# Side-chain swaps in an antibody Fv against a Fido domain-containing protein

The target is a Fido domain-containing protein from Bacillota.

Target sequence: MIRVLNIENIILFHEKIIKETGGSKGVRDIRLIESALNRPFMTYDGRDLYSSNIEKIAVIMHSLISNHGFVDGNKRIGIAVMLILLKMNKLMITYTQDELIDLGLKTAEGTIDEKDIINWIKEHIRE

Starting heavy (HC) and light (LC) chains, each numbered sequentially: VH: QVQLVQSGAEVKKPGSSVKVSCKASGGTFSNQRTNWVRQAPGQGLEWMGGIKPGYDLTNYAQKFQGRVTITADKSTSTAYMELSSLRSEDTAVYYCARRLRYEGGSIYAMDVWGQGTTVTVSS VL: QSVLTQPPSASGTPGQRVTISCSGSSSLSSNTGINWYQQLPGTAPKLLIYDNNKRPSGVPDRFSGSKSGTSASLAISGLQSEDEADYYCAARDYSLRAIVFGGGIKLTVL

Predicted structure:
């Protein structure tokens, strides 16, 4: 149902981001990246804990940033993966560059949570 | 060409509720955010809350949490703001405001405003 | 402080340049744009500037906006008597999950 990225593609995107924008290469703990990618598919009592594509994408973005599975660039890869997944799932959004930077920064600081990211996506959906 | 037309002025007793309507005409999009902003006599603008109808996504200013309910009817392009437990301090002009769609702009810019609805809360 | 602060009043004479200020801490540092509204007496507010420095169609270029750090400014050059109005800055405040307005500044044209 939801179109997703595999972990190999995420690691390659991360390498490209670090090469183009700077920072330290490498995966710190691959299990934390796997955990982020698996989290949206968790179930409780036989039902999806995160039912919509928007919810699943927000949880992936939040967990990629917060789990710190890469040595560096966790904010950048989390934002990039969110944008890619939204496009792959035909959820077109509009935003300013400043709004996108602020979303990533606030997520990395821990001042906004998954619900805030879900609401951010919903508010930025265009027709 | 886009217009927001609000319901008429109301006089209310303390403790009652008021429901103000805001109808969009002239090519508005049903998924556009509608905000509610009030202005007490001689005072500044105060955001009360808003709704994005496509997802029933509402948010309210903390000051009004528990007293304000904002809803929308997508089929009639009409938003509603209901304020309960009215007090004399709620005497104000109430505005609805919407964002026209334009690329790359902030979704919180309000470039179309209704004419305002005067609500008077008197004993 | 997460609120937007504006001085209560300003004045100028026709033809002069006047600058109207707006300051905040978390709201202005958030990377969401600052919007400016003009409210003429007895009328609904009108969007004057969006995203710090952009003008909607129909707003004269003598109105300009800027933002630096925690401060935002609206500049009006070639001041005219019809510019006498209240001016409000506004922004999204993520920590309050709200849209916030400054307190407004009454501009008098002498």
């Amino acid at each position: 149902m939801i179109r997703v990225l595999n972990i190999e593609n995420i690691i390659l995107f991360h390498e490209k981001i670090i090469k183009e924008t700077g920072g330290s290469k490498g995966v710190r703990d691959i299990r934390l990246i796997e955990s982020a990618l698996n989290r949206p598919f968790m179930t409780y009592d036989g039902r999806d804990l995160y039912s919509s594509n928007i919810e699943k994408i927000a949880v992936i973005m939040h967990s990629l940033i917060s789990n710190h599975g890469f040595v560096d660039g966790n904010k950048r890869i989390g934002i990039a993966v969110m944008l890619i997944l939204l496009k792959m799932n035909k959820l077109m959004i509009t935003y300013t560059q400043d709004e996108l930077i602020d979303l990533g920064l606030k997520t990395a600081e821990g001042t906004i949570d998954e619900k805030d990211i879900i609401n951010w996506i919903k508010e930025h959906i265009r027709e | 060409q886009v217009q927001l037309v609000q319901s008429g002025a109301e006089v209310k007793k303390p403790g009652s509720s008021v429901k103000v309507s805001c109808k969009a005409s002239g090519g508005t999009f049903s998924n556009q955010r509608t905000n509610w902003v009030r202005q007490a006599p001689g005072q500044g603008l105060e955001w009360m809350g808003g709704i994005k109808p496509g997802y029933d996504l509402t948010n309210y200013a903390q000051k009004f949490q528990g007293r304000v309910t904002i809803t929308a009817d997508k089929s009639t392009s009409t938003a509603y703001m209901e304020l309960s437990s009215l007090r004399s301090e709620d005497t104000a002009v109430y505005y609805c405001a919407r964002r026209l769609r334009y690329e790359g702009g902030s979704i919180y810019a309000m470039d179309v405003w209704g004419q305002g609805t005067t609500v008077t809360v008197s004993s | 402080q997460s609120v937007l602060t504006q001085p209560p009043s300003a004045s100028g004479t026709p033809g002069q340049r006047v600058t109207i200020s707006c300051s905040g801490s978390s709201s202005l540092s958030s990377n969401t744009g600052i919007n400016w509204y003009q409210q003429l007496p007895g009328t609904a507010p009108k969007l004057l500037i969006y995203d710090n420095n952009k003008r909607p169609s129909g707003v004269p270029d003598r109105f300009s906006g800027s933002k630096s750090g925690t401060s935002a400014s609206l500049a009006i050059s070639g001041l005219q008597s019809e510019d006498e109005a209240d001016y409000y800055c506004a922004a999204r405040d993520y920590s309050l999950r709200a849209i916030v307005f400054g307190g407004g500044i009454k501009l008098t044209v002498l």

All structures here are modeled, so every effect on binding is a prediction, not a measurement.

Step 1. Swapping HC arginine 101 to histidine and LC arginine 97 to asparagine gives a design that ranks worse. In the parent sequence, the best design so far, HC Arg101 in CDR-H3 only grazes target Glu127, while LC Arg97 in CDR-L3 forms a salt bridge with target Asp116. The variant cannot be placed reliably on the target, so its contacts are unknown. Removing the charge pair is a plausible cause, but the swaps are not separated. Neither is kept.

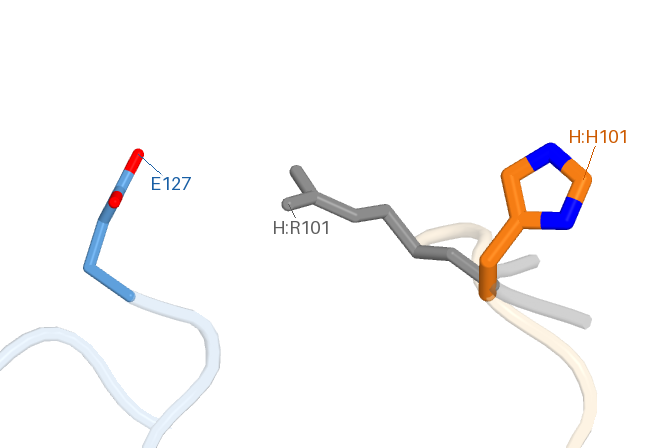
HC arginine 101 to histidine near target Glu127, with the old side chain gray, the new one orange and the target blue. Only one of the repeated predictions is pictured each time, with dashes for its possible hydrogen bonds; only those that persist from model to model count as bonds in the text.

Step 2. HC tyrosine 108 to leucine leaves the ranking about the same. Neither side chain at this CDR-H3 position makes lasting contact with the target. Elsewhere, HC Lys52 gains a hydrogen bond to the backbone of target Glu123, with no evident benefit. The parent sequence retains tyrosine.

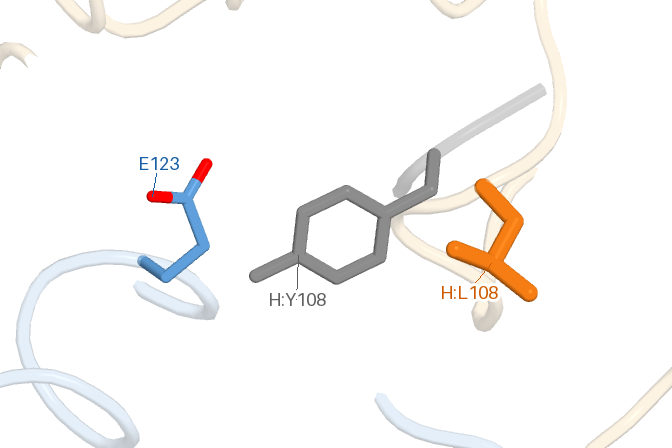
HC tyrosine 108 to leucine, shown with target Glu123.

Step 3. With LC tyrosine 94 to valine, predicted binding is essentially unchanged. The CDR-L3 tyrosine rests against target Asp102 and Trp120 and hydrogen-bonds to the latter, whereas valine merely brushes Asp102 and Lys106. The salt bridge from HC Glu103 to target Arg126 also disappears. The contacts do not explain why these losses are tolerated. Valine is not adopted.

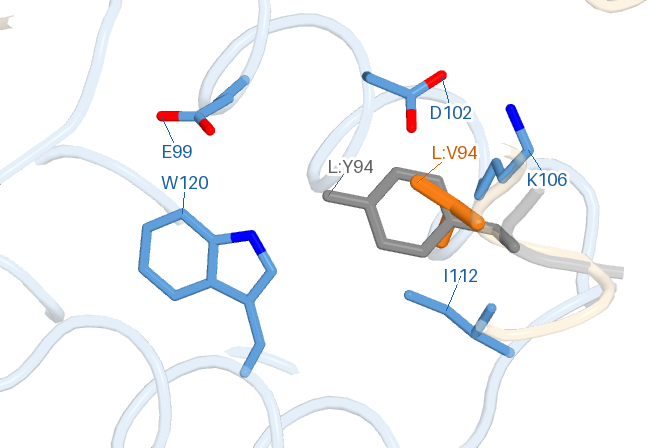
LC tyrosine 94 to valine among target Asp102, Lys106 and Trp120.

Step 4. LC tyrosine 94 to tryptophan is predicted to boost binding greatly. Like tyrosine, tryptophan lies against target Trp120, but it also reaches Leu103, Lys106 and Ile112, and its hydrogen bond goes to Asp102. The larger ring probably fills a mostly nonpolar patch that neither tyrosine nor valine covers well. LC Trp94 enters the parent sequence.

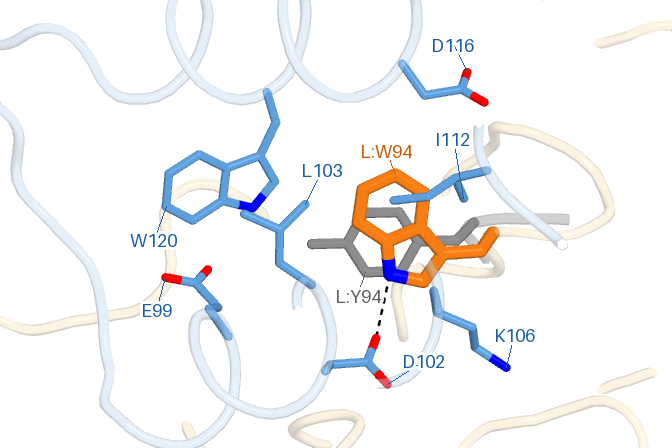
LC tyrosine 94 to tryptophan among target Asp102, Leu103, Lys106, Ile112 and Trp120.

Step 5. The variant carrying LC serine 29 to glutamate and LC arginine 97 to asparagine is expected to be a weaker binder. The hydrogen bond from Ser29 in CDR-L1 to target Asp102 is lost, as is the salt bridge from LC Arg97 to target Asp116, and neither replacement finds a steady partner. Both swaps make the binder more negative beside an acidic surface, so either could be responsible. Both are discarded.

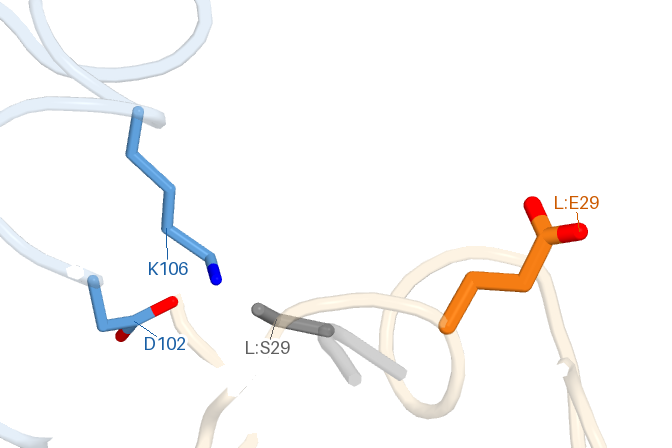
LC serine 29 to glutamate, shown with target Asp102 and Lys106.

Step 6. Together, HC glycine 105 to tyrosine and LC asparagine 31 to arginine are predicted to diminish binding. In CDR-H3, tyrosine only skims target Thr96, as glycine does. In CDR-L1, arginine keeps asparagine's contact with target Ile101 but loses that with Asp102, and it forms no salt bridge despite the nearby acid. The added bulk apparently gains nothing, though the cost cannot be assigned to one swap. The parent sequence stands.

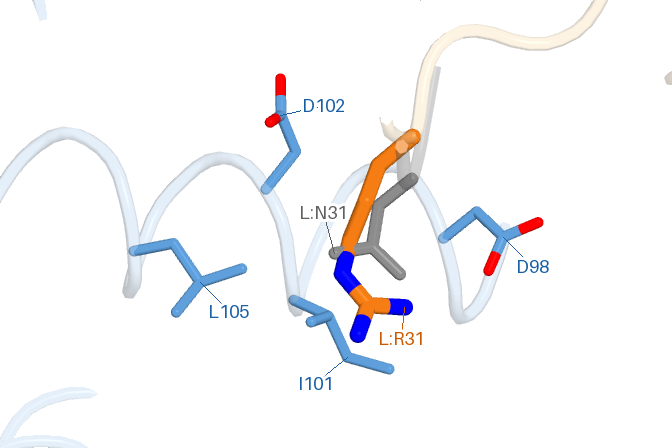
LC asparagine 31 to arginine near target Asp98, Ile101, Asp102 and Leu105.

Step 7. Combining HC isoleucine 107 to phenylalanine with LC glycine 33 to isoleucine is predicted to stabilize the complex. Phenylalanine in CDR-H3 preserves the backbone hydrogen bond to target Glu99 and the contacts with Glu123 and His124. In CDR-L1, isoleucine meets target Asp98 and Glu99, where glycine has no steady contact. This new packing may account for the gain, but hydrogen bonds also shift elsewhere, and neither swap is tested alone. Both are carried forward.

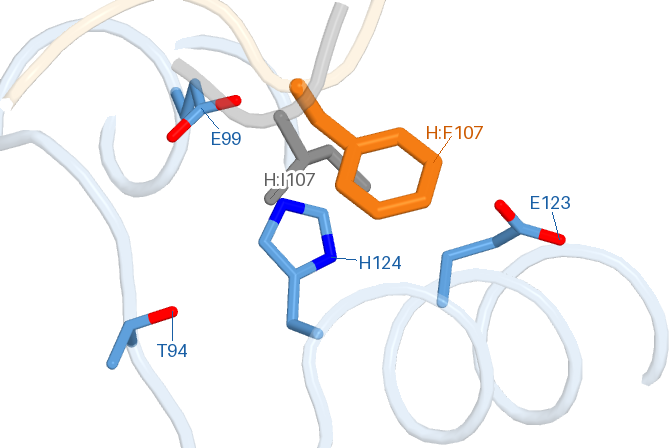
HC isoleucine 107 to phenylalanine beside target Glu99, Glu123 and His124.

Step 8. LC arginine 97 to isoleucine ranks far worse. Arginine pairs with target Asp116 and, in the current parent sequence, hydrogen-bonds to the backbone of target Thr111. Isoleucine can do neither and leans on target Asn119 instead, while LC Ser27 and Ser29 lose their hydrogen bonds to the target. This single swap suggests that the long, positive side chain anchors the light chain, consistent with steps 1 and 5. Arginine stays.

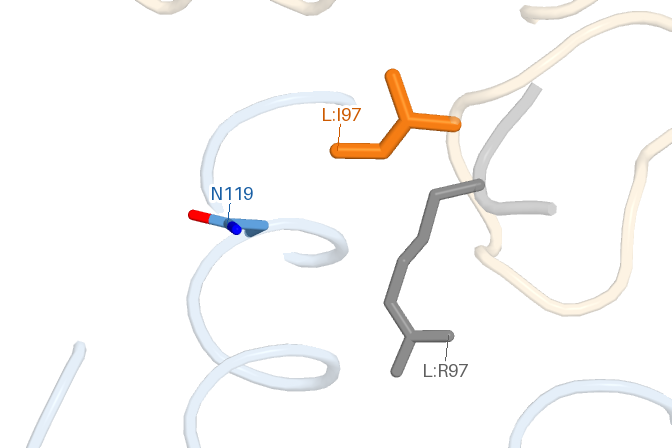
LC arginine 97 to isoleucine near target Asn119, with the old binder overlaid on the new pose.

Step 9. Changing HC tyrosine 55 to glutamine is predicted to destabilize the complex severely. The CDR-H2 tyrosine sits against target Ile54, Lys122 and Ile125; glutamine reaches only Lys122 and Ile125. Isoleucines and the hydrocarbon stem of a lysine make a greasy surface, which probably suits a polar amide poorly. The swap is dropped.

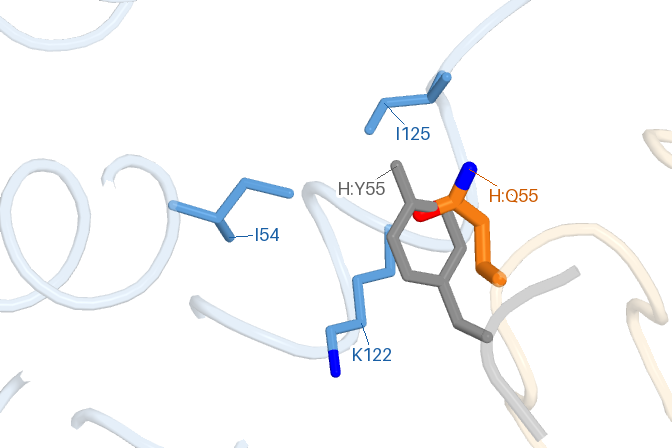
HC tyrosine 55 to glutamine, shown with target Ile54, Lys122 and Ile125.

Step 10. HC arginine 33 to isoleucine yields what is expected to be a stronger binder. This CDR-H1 position gives up its salt bridge with target Glu123 but still touches that residue. HC Asn59 now hydrogen-bonds to the same glutamate, and HC Lys52 trades packing for hydrogen bonds to the backbone of target Lys122 and Ile125. The shorter side chain may let CDR-H2 settle into polar contacts worth more than the lost bridge. HC Ile33 joins the parent sequence.

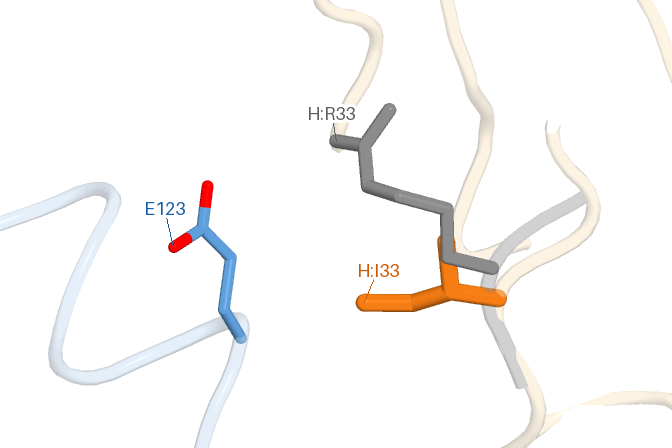
HC arginine 33 to isoleucine beside target Glu123.

Step 11. HC serine 106 to lysine is predicted to diminish binding. The CDR-H3 serine lies just within reach of target Thr96 and Glu99, but lysine holds on to neither, despite its complementary charge. LC Ile33 also loses contact with target Thr96 and Asp98, and LC Asp51 comes close to the like-charged target Asp98. The longer side chain seems to disturb the neighboring fit, and it is not kept.

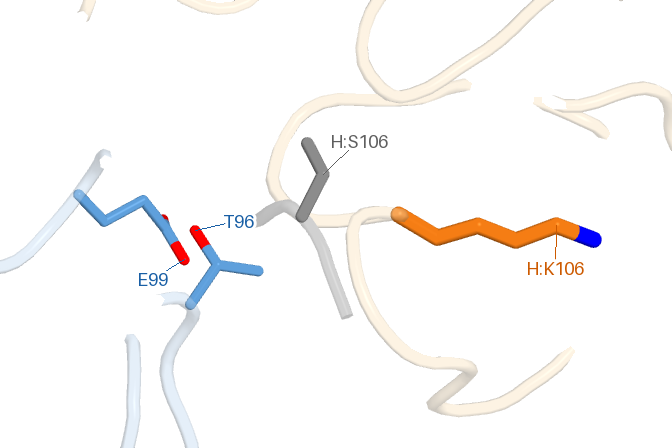
HC serine 106 to lysine near target Thr96 and Glu99.

Step 12. After HC tyrosine 55 to methionine, the design ranks about level with the parent sequence. In this background, both side chains lie against target Lys122 and Ile125. Glutamine reaches the same residues in step 9 yet fares much worse, so hydrophobic character appears to matter more here than an aromatic ring. Tyrosine remains.

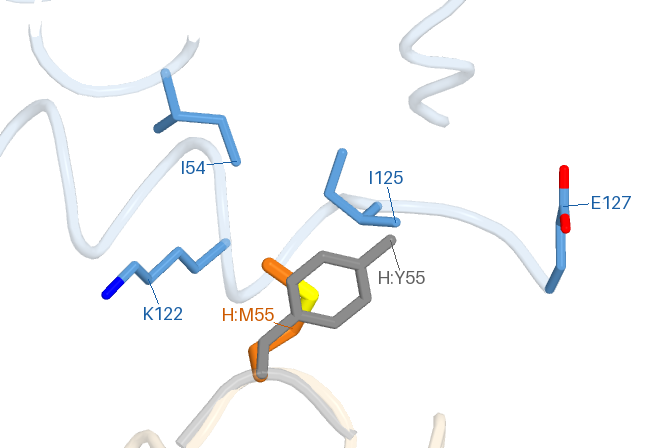
HC tyrosine 55 to methionine, shown with target Ile54, Lys122, Ile125 and Glu127.

Step 13. The swap of HC phenylalanine 107 to proline ranks better. Proline, which has no amide hydrogen, loses the backbone hydrogen bond to target Glu99 but touches His124 as well as Glu123. HC Ser106 now bonds to target Glu99, and the backbone of HC Gly105 hydrogen-bonds to target Thr94 and Tyr95. The rigid ring may hold CDR-H3 in a shape that favors these bonds, outweighing losses such as the hydrogen bond from LC Trp94 to target Asp102. Proline is carried forward.

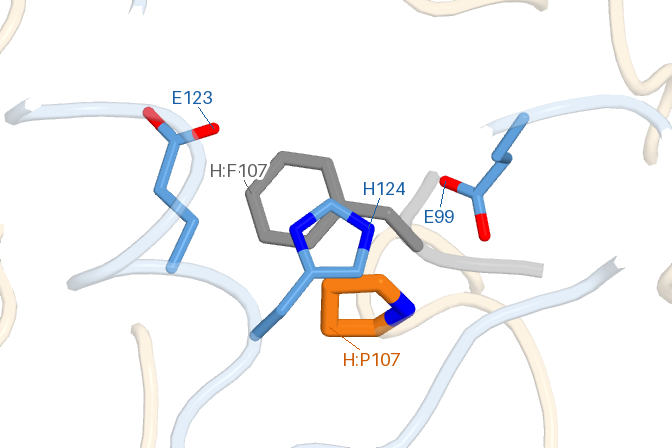
HC phenylalanine 107 to proline beside target Glu99, Glu123 and His124.

Step 14. Pairing HC asparagine 31 to lysine with HC serine 106 to isoleucine is predicted to destabilize the complex. Lysine in CDR-H1 contacts target Glu127 as asparagine does, without adding a salt bridge. Isoleucine cannot replace serine's hydrogen bond to target Glu99, and the backbone pairing of HC Gly105 with target Tyr95 is lost too. The contacts point toward position 106, although the swaps are not separated. Neither is retained.

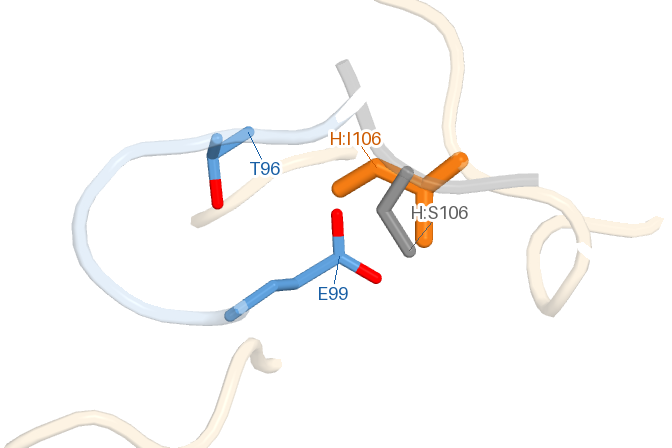
HC serine 106 to isoleucine near target Thr96 and Glu99.

The best design overall comes from step 13 and ranks far better than the start. It carries the new residues HC Ile33, HC Pro107, LC Ile33 and LC Trp94, and its interface is modeled with confidence.

Final sequence: VH: QVQLVQSGAEVKKPGSSVKVSCKASGGTFSNQITNWVRQAPGQGLEWMGGIKPGYDLTNYAQKFQGRVTITADKSTSTAYMELSSLRSEDTAVYYCARRLRYEGGSPYAMDVWGQGTTVTVSS VL: QSVLTQPPSASGTPGQRVTISCSGSSSLSSNTIINWYQQLPGTAPKLLIYDNNKRPSGVPDRFSGSKSGTSASLAISGLQSEDEADYYCAARDWSLRAIVFGGGIKLTVL

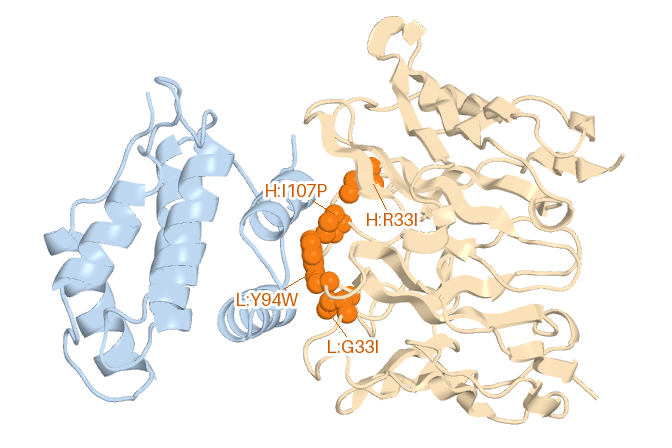
The whole final complex, with the target pale blue, the binder pale orange and side chains that differ from the start as orange spheres.

Against this target, the predictions favor nonpolar packing supported by well-placed polar groups. The clearest preferences are tryptophan at LC 94 against target Ile112 and Trp120, arginine at LC 97 facing target Asp116, and a hydrophobic residue such as tyrosine or methionine at HC 55 over target Lys122 and Ile125. Beside target Glu123, they favor isoleucine at HC 33 and proline at HC 107, with a small hydrogen-bonding serine at HC 106 for target Glu99. Isoleucine at LC 33 may help, though its support comes only from a paired swap.

The predictions argue against removing the charge at LC 97, placing a polar amide at HC 55 or enlarging HC 106. They also give no support to adding positive charge simply because the site is acidic: none of the introduced lysines or arginines forms a salt bridge, and the design ranks better without the one at HC 33.